# Changes to an antibody Fv directed at a pyridoxamine 5'-phosphate oxidase family protein

The target was a pyridoxamine 5'-phosphate oxidase family protein from Phycisphaerales, possibly a single domain of it.

Target sequence: MNLKDYFSQAQGLGVLATSDANGHVDVALYATPHIVDENTIGLIMRPRRSLDNIQKNPQAAYLFIEKTEGYKGVRLYLEKSGQENDPEKIHQLRRSHHGGDEERATLVYFSVTEVRPLVGDKTT

Starting Fv: VH: QVQLQESGPGLVKPSETLSLTCTVSGFSISKGQWSWIRQPPGKGLEWIGYIYSTGISNFHSPLKSRVTISVDTSKNQFSLKLSSVTAADTAVYYCAKRSRKRTADGVVYIGFEYWGQGTLVTVSS VL: DIQMTQSPSSLSASVGDRVTITCRASENINNELAWYQQKQGKAPKLLLYAASNLADGVPSRFSGSGSGTDYTLTISSLQPEDFATYFCQHSFVVKYTFGQGTKLEIK

The site lay across the target strands bearing E79–Q83 and Y109–V115, flanked by D37–T40 and K56–Q59. Residues are numbered sequentially along each chain, without an antibody numbering scheme. All structures were predicted, and each outcome came from comparing computed interfaces rather than from measurement.

## Heavy I56→W + heavy S57→T + light E32→Y

Heavy I56→W + heavy S57→T + light E32→Y was expected to lower affinity sharply. Heavy I56 had packed against target N39 and T113, the heavy S57 backbone had hydrogen-bonded to target N39, and light E32 had grazed target G82. The variant could not be docked reliably. Tryptophan may have been too bulky, but no change was isolated.

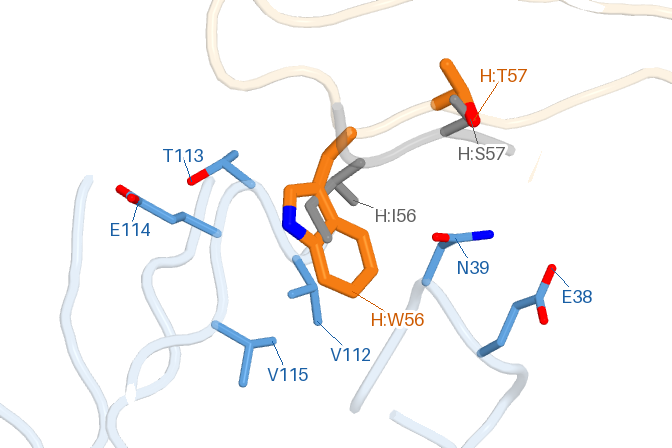
Heavy I56→W + S57→T near target N39 and T113, with old side chains gray, new ones orange and target residues blue. Each close-up shows one of several predicted models, with close polar atoms joined by dashes; only those that persist from model to model count as bonds in the text.

## Heavy Y52→V + heavy T54→K

Heavy Y52→V + heavy T54→K likely gave a far poorer binder than the running best, still the starting design. Heavy Y52 had hydrogen-bonded to target E79 and lain against S111 and T113, while heavy T54 bonded to the target T113 backbone. No dependable placement emerged, plausibly because valine lacks tyrosine's reach and hydroxyl.

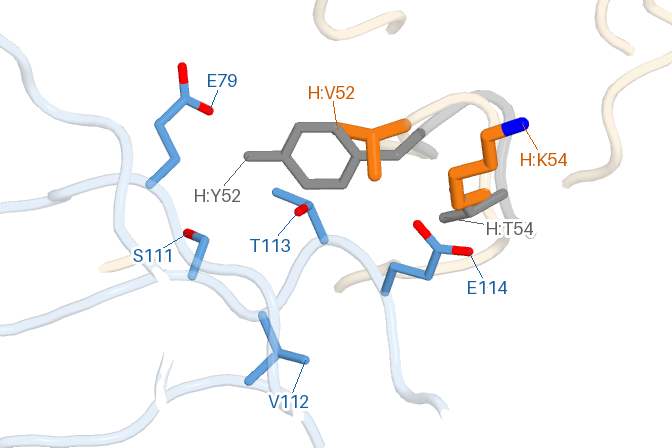
Heavy Y52→V + T54→K, overlaid on the earlier pose, with target E79 and T113.

## Heavy A104→S + light V93→I

With heavy A104→S + light V93→I, predicted affinity was retained. Heavy 104 lost only a glancing contact with target K56, and light I93 rested on target Y109 as valine had. Neither change was kept.

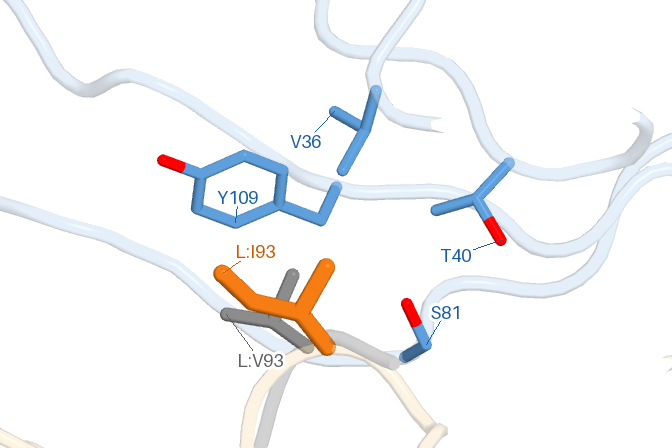
Light V93→I beside target S81 and Y109.

## Heavy V107→I + light V93→L

Heavy V107→I + light V93→L was predicted to be affinity-enhancing and became the running best. Heavy 107 still packed on target P58, added A21 and N57, and shifted its backbone hydrogen bond from target Q55 to K56. Light L93 kept its contact with target Y109 and gained a backbone-to-backbone bond with S81. Heavy N58 also switched partners, from target D37 to N39, suggesting that the whole Fv had settled slightly differently.

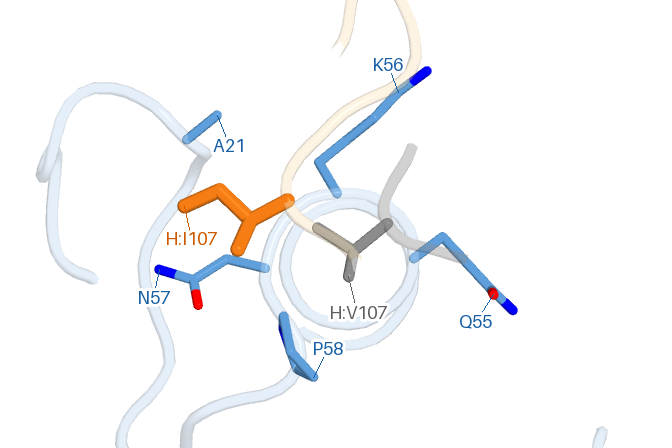
Heavy V107→I among target A21, K56, N57 and P58.

## Heavy Y52→R + heavy R102→I + light F92→Y

Heavy Y52→R + heavy R102→I + light F92→Y probably made a worse binder. Heavy R52 formed a salt bridge with target E79 but lacked the tyrosine's bond to S111. Heavy I102 gave up the arginine's hydrogen bonds to target N22 and the A21 backbone. Light Y92 stayed on target G82 and added a bond to the Q83 backbone, apparently too little compensation.

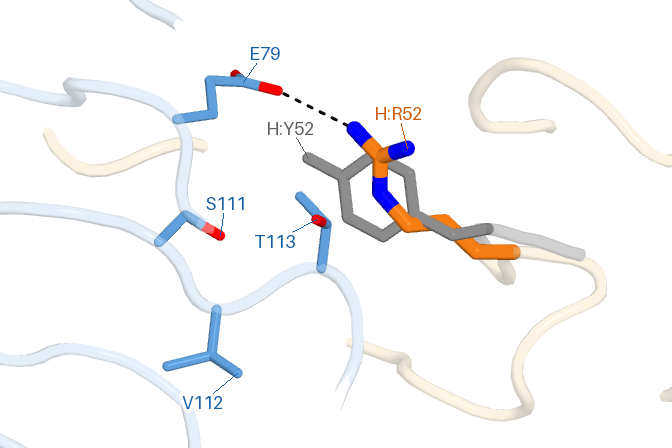
Heavy Y52→R facing target E79, S111 and T113.

## Light S91→H + light L93→I

Light S91→H + light L93→I was expected to reduce affinity greatly. Light 91 only brushed target S81 in either form, and light I93 preserved the contacts with target S81 and Y109. These local contacts did not explain the loss, although farther away heavy N58 and R100 lost their bonds to target N39 and Q59 and took other partners.

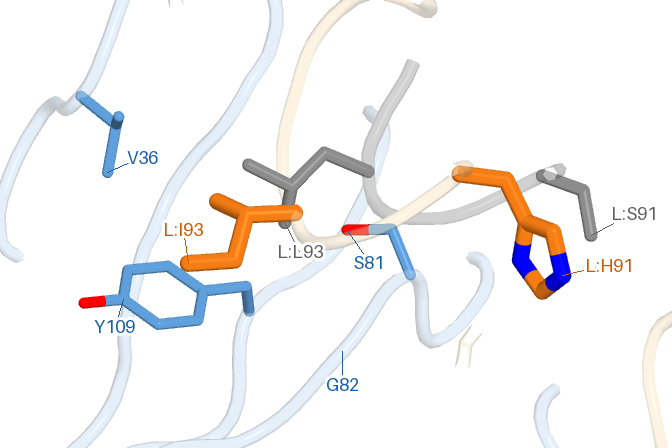
Light S91→H + L93→I near target S81, G82 and Y109.

## Heavy I107→V + light L93→G

Heavy I107→V + light L93→G was likely much weaker than the running best, and its position on the target was uncertain. Heavy I107 had packed on target A21, N57 and P58, and light L93 on target Y109. Glycine leaves no side chain to cover that ring and loosens the backbone, which may have been the greater cost.

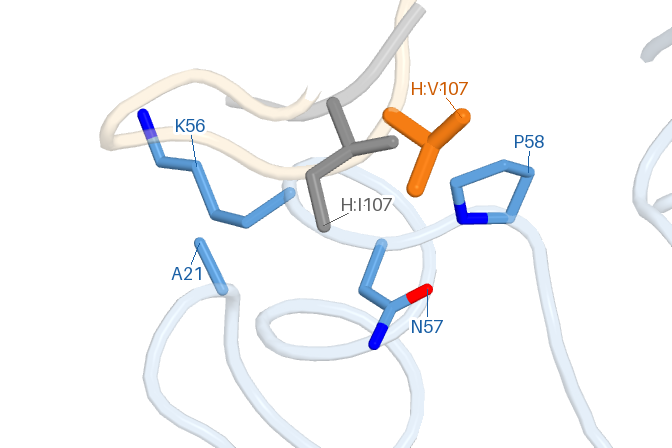
Heavy I107→V, overlaid on the earlier pose, with target A21, N57 and P58.

## Heavy N58→Q + heavy R102→S + light F92→E

After heavy N58→Q + heavy R102→S + light F92→E, modelled affinity was greatly diminished. The original residues had, respectively, bonded to target N39, bonded to A21 and N22, and packed on G82. No convincing complex formed. Serine was probably too short to replace arginine, and glutamate ill suited to covering a glycine.

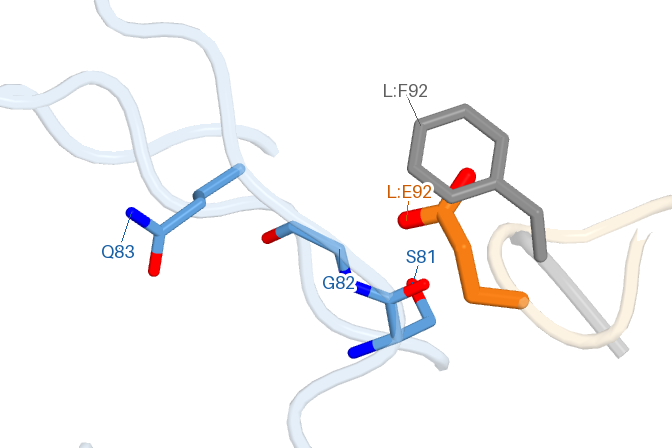
Light F92→E beside target S81, G82 and Q83.

## Heavy G106→E + light E32→F

Heavy G106→E + light E32→F was computed to be affinity-enhancing, and both changes were carried forward. Heavy E106 remained marginal, near target A21 and K56. Light F32 packed on target S81 and G82, which glutamate had only skimmed, and heavy I56 gained contacts with target V112 and E114. Glycine exposes flat backbone that suits an aromatic ring, making light F32 the more plausible contributor.

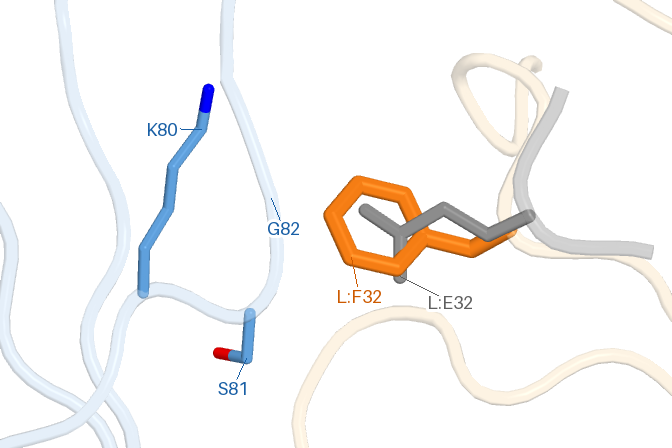
Light E32→F against target K80, S81 and G82.

## Light N30→S + light F92→I

Light N30→S + light F92→I probably produced a much worse binder. Light S30 lost the asparagine's hydrogen bond to the target Q83 backbone. Light I92 still touched target G82 but, unlike phenylalanine, missed Y109. Heavy Y52 and N58 also lost bonds to target S111 and N39, so the smaller side chains may have unsettled the wider interface.

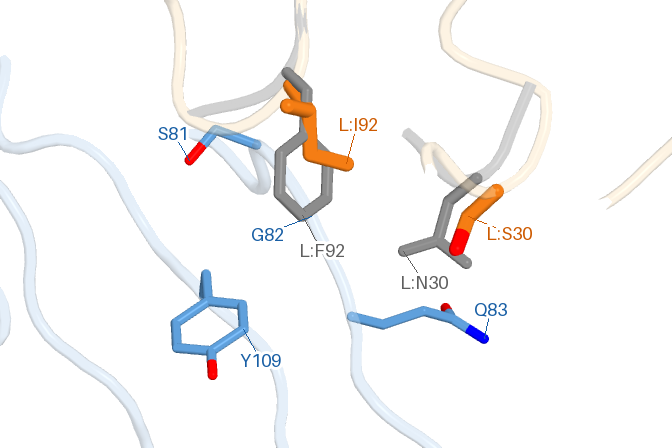
Light N30→S + F92→I near target G82, Q83 and Y109.

## Heavy Y52→E + heavy R102→S + light F92→Y

Heavy Y52→E + heavy R102→S + light F92→Y was expected to lower affinity steeply, and no reliable arrangement was found. Glutamate replaced a hydrogen-bond donor to target E79 with a like charge, presumably inviting repulsion. The heavy R102 bonds to target A21 and N22, and the light F92 packing on target G82 and Y109, were also at stake.

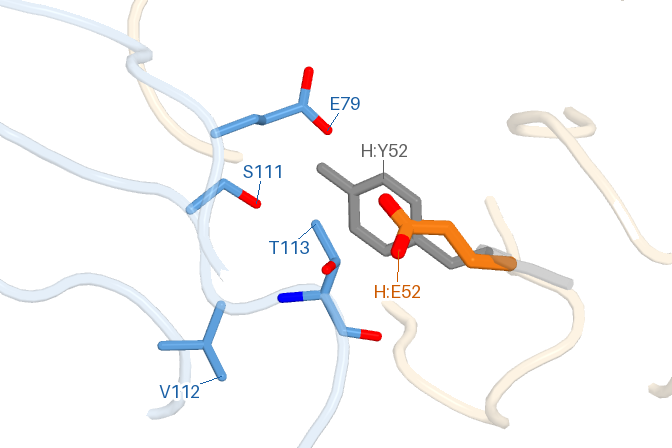
Heavy Y52→E, overlaid on the earlier pose, with target E79, S111 and T113.

## Heavy N58→L + light F92→K

Heavy N58→L + light F92→K likely bound far more poorly than the running best, and its docking was unresolved. Leucine cannot reproduce the side-chain hydrogen bond to target N39, and lysine offers charge and flexibility where a ring had covered target G82 and Y109. Either could have been responsible.

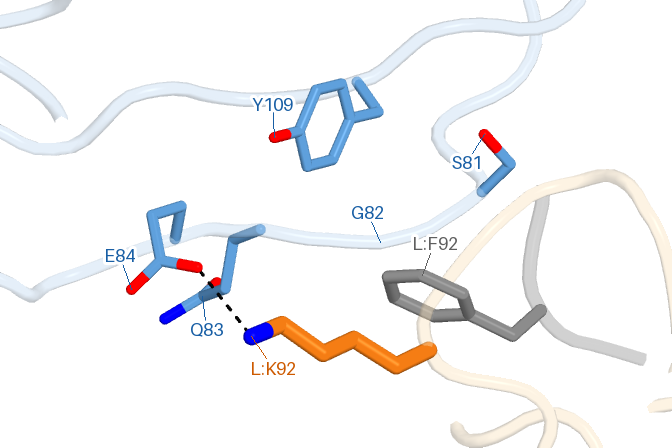
Light F92→K near target G82, Q83 and Y109.

## Heavy S53→G + heavy I107→V + light N30→D

With heavy S53→G + heavy I107→V + light N30→D, predicted affinity improved, giving a new running best. Heavy 53 had no stable contact before or after, heavy V107 kept all of isoleucine's contacts, and light D30 lost the bond to target Q83. The contacts did not account for the gain. They did suggest that valine sufficed at heavy 107, pointing to light 93 in the earlier paired changes.

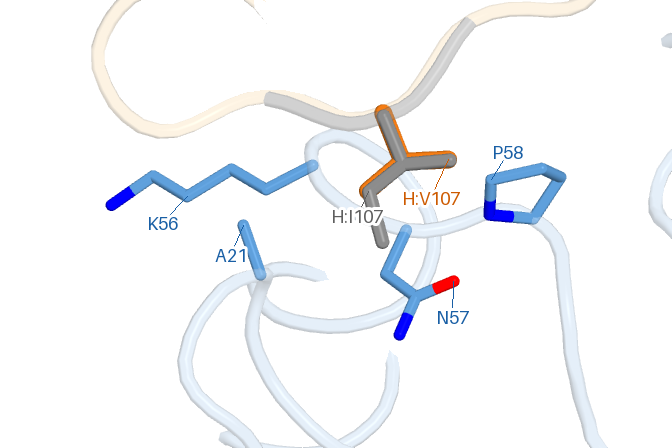
Heavy I107→V among target A21, K56, N57 and P58.

## Heavy Y52→L + light D30→Y

Heavy Y52→L + light D30→Y was predicted to be strongly affinity-reducing and yielded no trustworthy complex. Light D30 had scarcely reached target Q83, whereas heavy Y52 had hydrogen-bonded to target E79 and S111. Leucine's lack of a hydroxyl was a likely cause, though crowding by light Y30 could not be excluded.

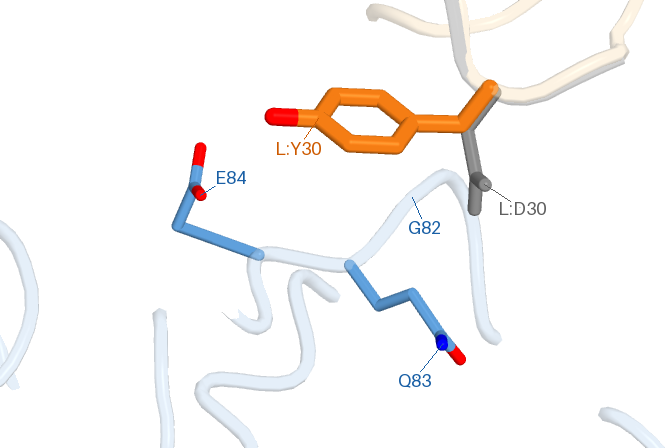
Light D30→Y, overlaid on the earlier pose, with target G82, Q83 and E84.

## Heavy T54→N + light F32→Y

Heavy T54→N + light F32→Y probably gave a worse binder. Heavy N54 retained the bond to the target T113 backbone and the packing on E114. Light Y32 kept its packing on target S81 and G82 and added a bond to the G82 backbone. The contacts left the decline unexplained: an extra hydrogen bond did not guarantee a gain.

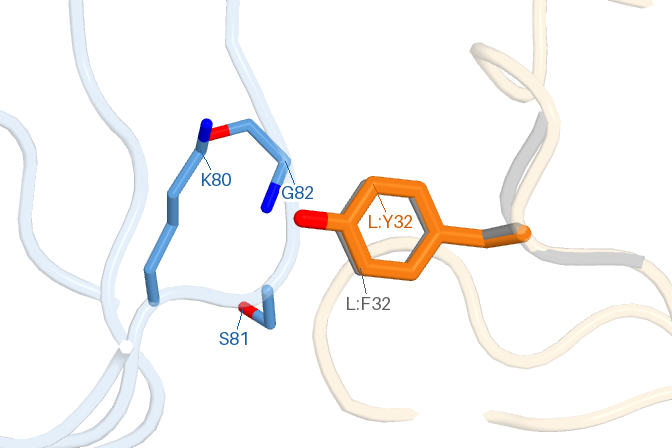
Light F32→Y against target K80, S81 and G82.

## The resulting design and what the target favors

The best design carried heavy S53→G + G106→E and light N30→D + E32→F + V93→L. Its interface was confidently modelled, and it was predicted to bind far better than the start.

Final Fv: VH: QVQLQESGPGLVKPSETLSLTCTVSGFSISKGQWSWIRQPPGKGLEWIGYIYGTGISNFHSPLKSRVTISVDTSKNQFSLKLSSVTAADTAVYYCAKRSRKRTADEVVYIGFEYWGQGTLVTVSS VL: DIQMTQSPSSLSASVGDRVTITCRASENIDNFLAWYQQKQGKAPKLLLYAASNLADGVPSRFSGSGSGTDYTLTISSLQPEDFATYFCQHSFLVKYTFGQGTKLEIK

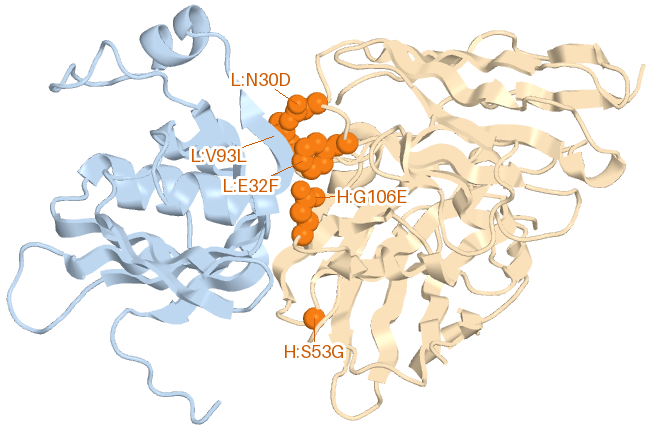
The final complex, with the target pale blue, the binder pale orange and side chains that differ from the start as orange spheres.

Because changes were always made together, individual preferences remained inferences. The predictions favored hydrogen-bond donors and positive charge around target E79, supplied by heavy Y52, heavy Y109 and heavy R98. Along target S81, G82 and Y109 they favored nonpolar cover: phenylalanine at light 32 and 92, and leucine at light 93.

At the flanks, the favored design placed a branched hydrophobic residue at heavy 107 against target P58, and heavy I56 against target V112–E114. Polar links came from heavy T54 to the target T113 backbone, heavy N58 to target N39, heavy R102 to target A21 and N22, and heavy K64 to target E38.

Every step that replaced heavy Y52, N58 or R102, or light F92, lowered predicted affinity. The predictions argued against disturbing these residues, and particularly against negative charge beside target E79, charged side chains at light 92 and glycine at light 93.